# Fitting a helical minibinder to a DUF3237 domain

The site on this DUF3237 domain-containing protein from Sphingomonadales posed a mixed chemical problem. Its strands offered methionine and isoleucine side chains beside exposed backbone groups, with charged residues close by. A 90-residue helical minibinder had to cover the nonpolar surface without leaving polar groups buried and unpaired.

Target sequence: MMMMDFSTQDMPSPDLEEAFRVTLVFGATADVGRLATGGARTVRPVTGGRIDGARLRGMIVSGSETSLTRLDGVTTAELSYLIQTEDGAIVRMTGMGVTSDCRRADDQSFDGMRMTIMFEVDEQSSHAWLATRAFIAERPRDSDTSIIMQIV

Starting binder: MSLLDFLLEILNRLDSFPNPDLFIQYVAQIVQLFLRQPGVDYEELAEEFKAFYKKLKKRAKKYSKKYSKILKKVKAIYKFFFDDDDDDDD

A model of the two together, with the target as the first chain:
């Protein structure tokens, strides 16, 4: 008798829609060092880049990625980017990230950082919809590109 | 306060959110905050989130399309953060 897998899992693609790709240009990494509260702090200034999607295109004007690498090898990050859109609007993008834990018993193919993403923009802007949606993101290990997805 | 307790607390206030997508963003942020903590037990968090999903599923059967859309999005959050090939809920 064959056991069938009765998956009721929806496909990730229909539930997650790619909204943007963000490609970053980093400046020189600053090492803050080992913290008394634990972990090693680094900061990478963002000196350029772009955001591309069906509903928004623009340039990354400035920002930073502030990371903490713990003794267990996990890295957490806070992301803050300033975007100028093609039509001249200013959008702030922020996020929180944590690297995947490849020690899990069901080790998956993804190796990189998973992020929650928020946008801030003037409420009267044509881009104001960004602040009312749910966004998550992935950045594969050693990539300068993040895929931002809307939970639809 | 556990992940499950936080999620149930905000679910009880669903109608206070300006729209359902802001509730969903809050769910994702809460999961991320727990996953970022040192010494986190990944499997325990996954089980707590599954418990939340089961409670939400019961409400979806009882209360309409509103909960079914949220249920779909919560399942997407689970798959994104917990990266589980196995669909069986034990």
């Amino acid at each position: 008798m064959m056991m069938m897998d009765f998956s009721t899992q929806d496909m990730p693609s229909p539930d997650l829609e790619e909204a943007f790709r963000v490609t970053l240009v980093f400046g020189a990494t600053a090492d803050v060092g080992r913290l008394a509260t634990g972990g090693a702090r680094t900061v990478r200034p963002v000196t350029g880049g772009r955001i591309d999607g069906a509903r928004l295109r623009g340039m990354i004007v400035s920002g930073s990625e502030t990371s903490l690498t713990r003794l267990d090898g996990v890295t957490t990050a806070e992301l803050s980017y300033l975007i100028q859109t093609e039509d001249g609007a200013i959008v702030r993008m922020t996020g929180m990230g944590v690297t995947s834990d490849c020690r899990r018993a069901d080790d998956q193919s993804f190796d990189g950082m998973r992020m929650t993403i928020m946008f801030e923009v003037d409420e009267q802007s044509s881009h104001a919809w960004l602040a009312t949606r749910a966004f998550i993101a992935e950045r594969p290990r050693d990539s300068d590109t993040s895929i931002i997805m809307q939970i639809v | 306060m556990s992940l499950l307790d936080f999620l149930l607390e905000i679910l009880n206030r669903l109608d206070s959110f300006p729209n359902p997508d802001l509730f969903i963003q809050y769910v994702a942020q809460i999961v991320q905050l727990f996953l970022r903590q040192p010494g986190v037990d990944y499997e325990e968090l996954a089980e707590e989130f599954k418990a939340f999903y089961k409670k939400l599923k019961k409400r979806a059967k009882k209360y309409s399309k509103k909960y079914s859309k949220i249920l779909k999005k919560v399942k997407a959050i689970y798959k994104f953060f917990f990266d589980d090939d196995d669909d069986d809920d034990d």

All structures and outcomes here were computed, with no affinity measurements behind them. Each candidate was made by changing the incumbent, the best binder so far, and was compared with it.

## 1. Lys73→Arg + Phe80→Tyr + Asp88→Glu

This candidate ranked far lower and could not be placed reliably on the target. In the starting binder's helix 4, Lys73 had rested against target Ile151 and Val152, while Phe80 lay among target Arg114, Ile136, Ala137, Glu138 and Met149. Loop residue Asp88 had no lasting partner. Larger groups on helix 4 may have disturbed the fit, but no single change could be blamed.

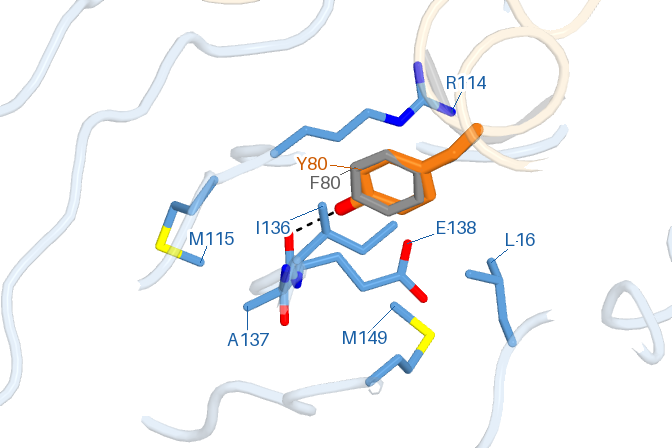
Phe80→Tyr near target Arg114, Ile136, Glu138 and Met149, with the old side chain gray, the new one orange and target residues blue. Here and below, any dashes link polar atoms that lie close in one sampled model; the text goes by what most predictions agree on, which may be fewer bonds.

## 2. Arg36→Met + Phe81→Asn

The predicted effect was strongly negative, and no dependable complex emerged. Arg36, in binder helix 2, had hydrogen-bonded to the backbone of target Ala77 and Gly97 and formed a salt bridge with target Glu78. Methionine's side chain could donate no hydrogen bonds, a plausible liability here. Binder Phe81 had only grazed target Arg114 and Thr116, though its ring may also have supported the fold.

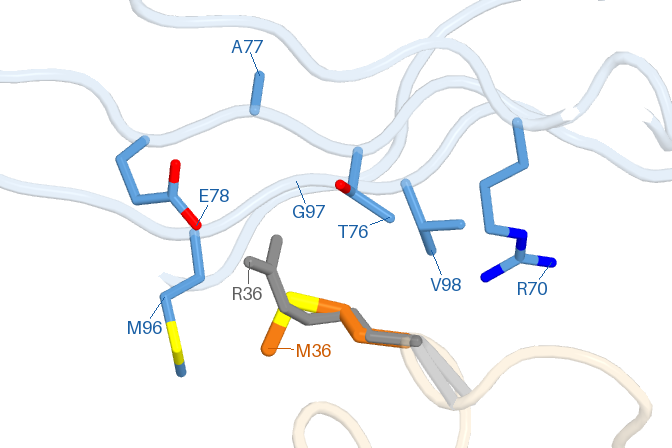
Arg36→Met, with the variant laid onto the earlier pose, near target Ala77, Glu78 and Gly97.

## 3. Gln32→Thr + Phe80→Glu + Asp83→Asn

These changes were expected to reduce affinity sharply. The binder adopted a different pose: Thr32 met target Asp15 and Leu16, far from Gln32's partners around Met96, while Glu80 and Asn83 merely brushed the target's N-terminal segment. A carboxylate probably suited Phe80's old location poorly, given the hydrophobic residues and acidic Glu138 on the target there.

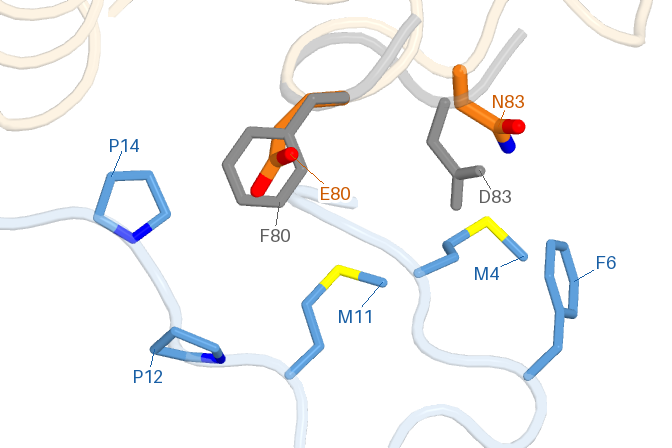
Phe80→Glu + Asp83→Asn, with the old binder laid onto the new pose, near target Met4, Phe6 and Met11.

## 4. Asp21→Pro + Arg36→Asp + Asp83→Asn

The candidate ranked far below the incumbent, with its placement unresolved. Binder Asp21 had touched target Arg133, and Asp83 had no stable partner. Aspartate at binder position 36 removed the side-chain donors and would have brought negative charge toward target Glu78. Proline might also have strained helix 2.

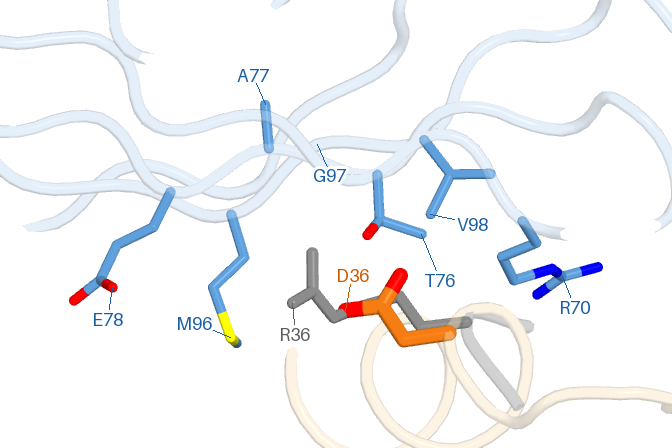
Arg36→Asp near target Arg70, Ala77, Glu78 and Gly97.

## 5. Gln29→Asn + Gln37→Arg

The predicted effect was positive, and this candidate became the incumbent. In binder helix 2, Asn29 kept the contact with target Met96 and added a hydrogen bond to target Thr116, although binder Gln25 lost its bond to the target's Ile117 backbone. Loop position 37 only skimmed target Arg70 before and after. The shorter amide's new bond was the likelier explanation, but it was not tested alone.

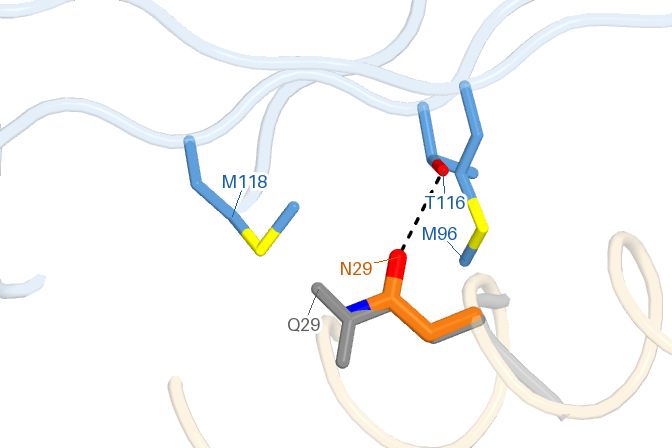
Gln29→Asn beside target Met96, Thr116 and Met118.

## 6. Asn29→Leu + Asp84→Glu

This pair ranked lower. Binder Leu29 still met target Met96 but could not hydrogen-bond to Thr116, and binder Gln25 lost a bond to the target's Phe135 backbone. Glu84, in the binder's tail, scarcely reached target Asp107. A new contact between binder Phe81 and target Ile136 did not compensate. Leucine resembles asparagine in shape, so the result suggested that the polar group mattered.

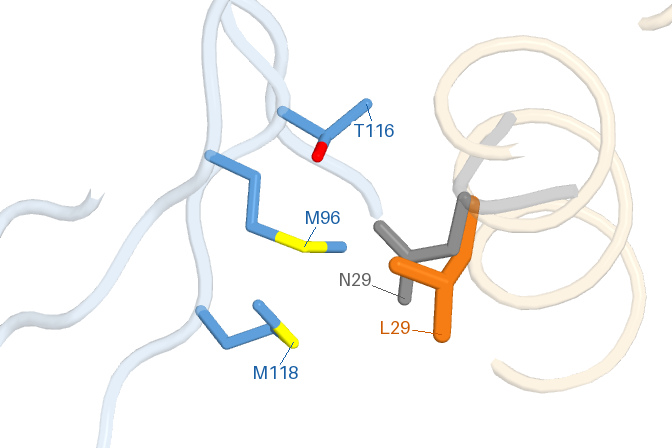
Asn29→Leu beside target Met96, Thr116 and Met118.

## 7. Arg13→Gln + Gln32→Val + Arg36→Gln

Together these were expected to enhance affinity, and all three were carried forward. Binder Gln36 gave up the salt bridge with target Glu78 but kept the hydrogen bonds to the target's Ala77 and Gly97 backbone. Unlike methionine or aspartate, it still had a side-chain donor, which seemed more important than charge.

Binder Val32 lost glutamine's hydrogen bonds yet stayed against target Met96 and Gly97, a reasonable setting for a compact nonpolar group. Binder Asn29 and Leu35 gained contacts with target Met118 and Val98, respectively, while position 13 in helix 1 remained off the interface. Credit could not be divided among the changes.

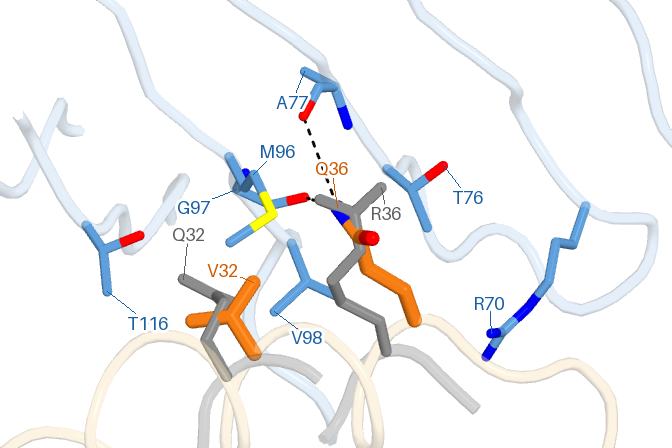
Arg36→Gln + Gln32→Val near target Thr76, Ala77, Met96 and Gly97.

## 8. Leu33→Gln + Pro38→Glu + Tyr42→Val

The ranking was essentially unchanged, so the incumbent stayed. Binder Gln33 touched target Met96 as leucine had, and loop residue Glu38 made firmer contact with target Arg70. In helix 3, Val42 lost tyrosine's contact with target Arg103. These positions appeared tolerant, although gains and losses may have canceled.

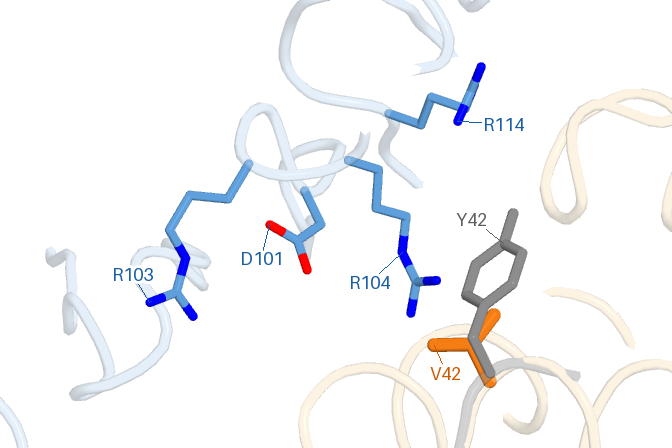
Tyr42→Val near target Asp101, Arg103 and Arg104.

## 9. Tyr42→Val + Asp83→Gly + Asp84→Leu

The predicted effect was about neutral, and nothing was adopted. Binder Val42 touched target Cys102 instead of Arg103. In the tail, Gly83 lost aspartate's hydrogen bond to target Ser109, while the Leu84 backbone bonded to target Asp107. These loop contacts seemed exchangeable, and the Tyr42 ring again looked dispensable.

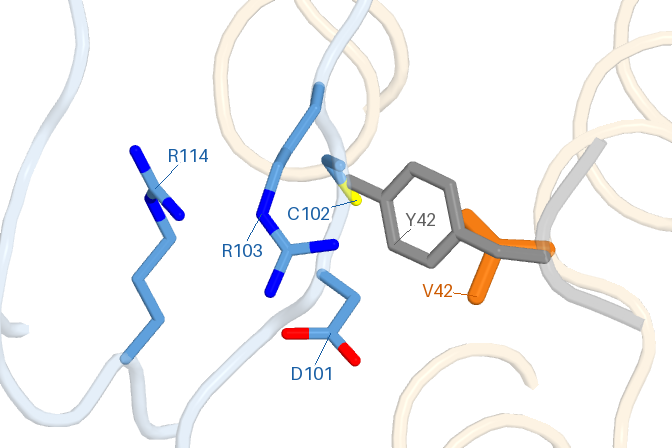
Tyr42→Val near target Cys102 and Arg103.

## 10. Leu35→Ala + Phe81→Met + Phe82→Lys

A large reduction in affinity was expected, and the model settled on no trustworthy arrangement. In the incumbent, Leu35 had covered target Val98, Phe81 had leaned on target Arg114 and Ile136, and Phe82 had grazed target Arg103. Shrinking the leucine and removing both rings could have weakened the interface, the binder's own core, or both.

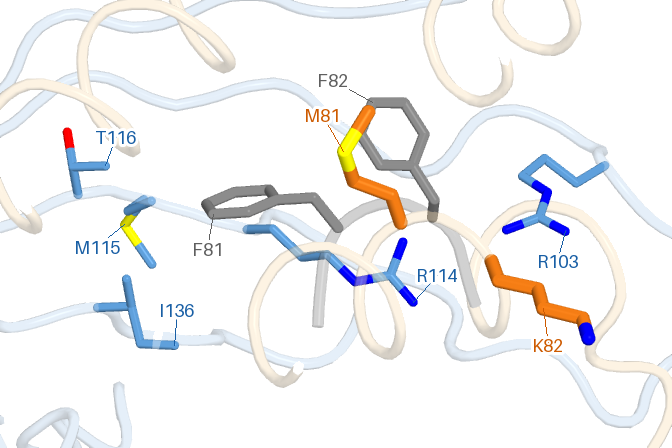
Phe81→Met + Phe82→Lys, with the variant laid onto the earlier pose, near target Arg103, Arg114 and Ile136.

## 11. Tyr42→Leu + Lys73→Phe + Lys79→Phe

This combination ranked much lower. Binder Phe73 still met target Ile151 and Val152, and Leu42 brushed target Arg104, but Phe79 traded a salt bridge with target Asp15 for contact with Pro14. The pose shifted, separating binder Ile24 and Ile77 from target Ile151. That salt bridge had also vanished in candidate 8 without an overall penalty, so displacement by the new rings seemed the better explanation.

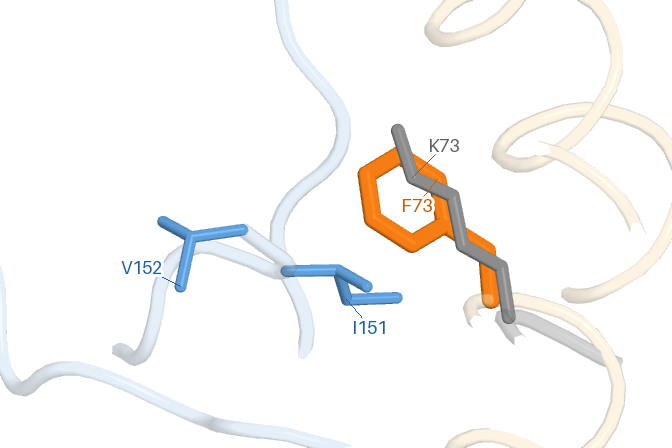
Lys73→Phe beside target Ile151 and Val152.

## 12. Leu22→Asn + Ala60→Val + Ile77→Val

The candidate ranked about level with the incumbent, which was retained. In binder helix 2, Asn22 replaced leucine's contact with target Thr132 with a hydrogen bond to the target's Ala131 backbone. Val77 loosened the contact with target Ile151, and position 60 stayed off the interface. New contacts, including binder Asp21 with target Ala134, may have offset the losses.

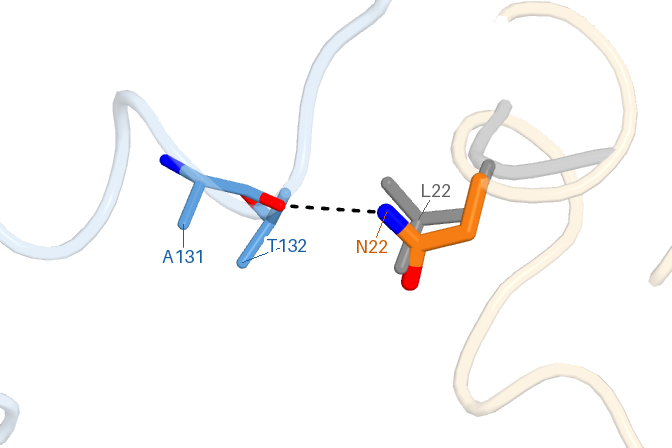
Leu22→Asn beside target Ala131 and Thr132.

## 13. Lys72→Gln + Ala76→Tyr + Phe80→Asn

Here the predicted effect was heavily negative. Binder Gln72 reached target Met11 and Pro14, and Tyr76 spread across target Pro14, Asp15 and Leu16. Asn80 kept its backbone bond to target Arg114 and its contact with Ile136, but lost the ring's contacts with Ala137, Glu138 and Met149. Binder Ile77 also left target Ile151. The added peripheral contacts apparently could not replace the nonpolar fit of helix 4.

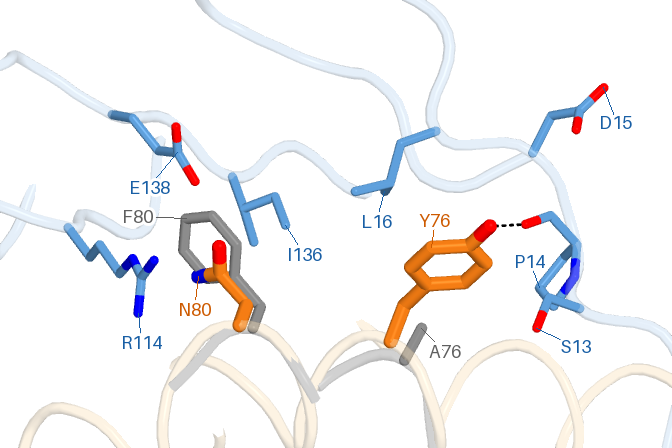
Phe80→Asn + Ala76→Tyr near target Pro14, Asp15, Leu16, Arg114 and Ile136.

## 14. Phe80→Tyr + Asp87→Gly

The pair was expected to reduce affinity. Binder Tyr80 stayed against target Arg114, Ile136 and Met149, reached Leu16 and hydrogen-bonded to Glu138, while binder Asn29 lost target Met118. Tail position 87 had no lasting partner either way, making tyrosine the likelier cause. The contacts did not clearly explain the loss, though burying a hydroxyl may have cost more than its bond returned.

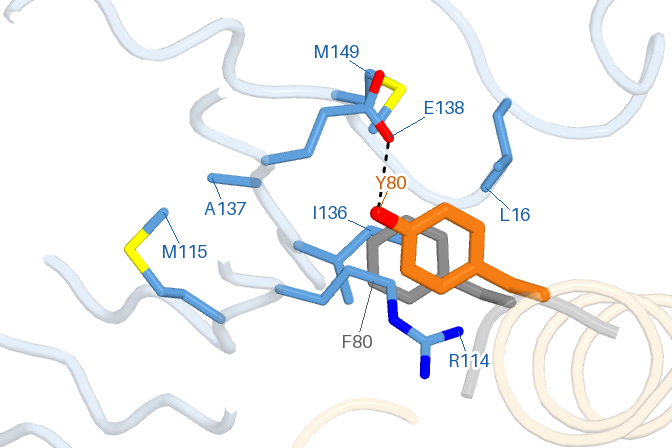
Phe80→Tyr among target Leu16, Arg114, Ile136, Glu138 and Met149.

## 15. Ala28→Glu + Ala76→Leu + Asp83→Asn

The candidate ranked far lower, and its pose moved. Glu28, in binder helix 2, hydrogen-bonded to target Thr116 but placed a charge against Ile136 and Ile151. Binder Leu76 extended to target Leu16, Asn83 lost the bond to target Ser109, and Ile24 parted from target Ile151. The two alanines may have allowed a close approach that larger side chains obstructed.

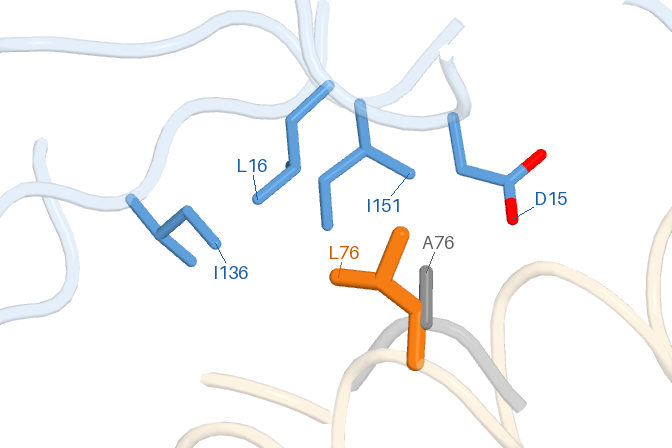
Ala76→Leu near target Asp15, Leu16, Ile136 and Ile151.

## 16. Leu22→Ala + Phe82→Gln

These changes were expected to reduce affinity substantially. Neither new residue held contact with the target. The pose shifted, breaking binder Gln36's bond to the target's Ala77 backbone and binder Ile77's contact with target Ile151. Leu22 had been replaceable by asparagine, but alanine offered neither bulk nor a polar group. Phe82 had hardly met the target and may instead have braced the binder.

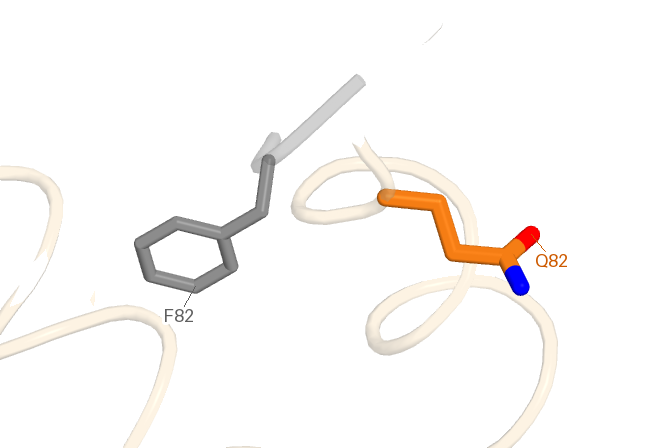
Phe82→Gln, with the old binder laid onto the new pose and no target residue near enough to draw.

## The final binder and the target's preferences

Candidate 7 was the best overall, ranking above the start with a confidently predicted interface. It carried Arg13→Gln + Gln29→Asn + Gln32→Val + Arg36→Gln + Gln37→Arg.

Final binder: MSLLDFLLEILNQLDSFPNPDLFIQYVANIVVLFLQRPGVDYEELAEEFKAFYKKLKKRAKKYSKKYSKILKKVKAIYKFFFDDDDDDDD

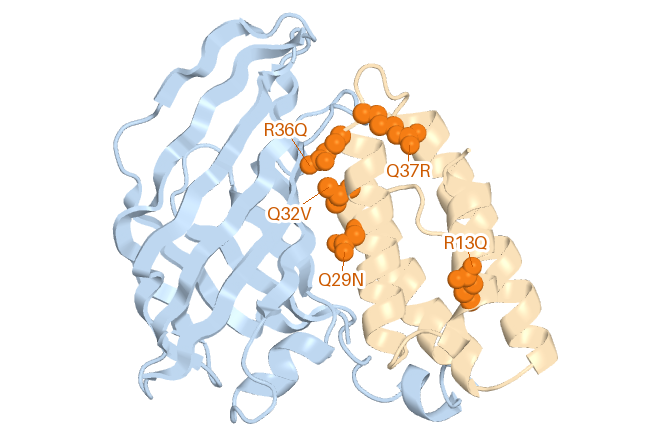
The final complex, with the target pale blue, the binder pale orange and side chains that differ from the start as orange spheres.

Along binder helix 2, the predictions favored a short amide at 29 for target Thr116, a compact nonpolar residue at 32 over target Met96 and Gly97, and a hydrogen-bond donor at 36 for the target's Ala77 and Gly97 backbone, with no charge required. On helix 4 they favored phenylalanine at 80 against target Ile136 and Met149. The best design also kept binder Ile24 and Ile77 against target Ile151, and Leu35 against target Val98. Binder positions 33, 38 and 42 and the start of the tail looked more flexible.

Because changes came in groups, the cautions were inferences. The predictions argued against polar replacements for binder Phe80, even tyrosine, and against side chains without a donor at 29 or 36. They also disfavored added bulk at 28, 73 and 76 and removal of the rings at 81 and 82, even where a candidate gained new contacts.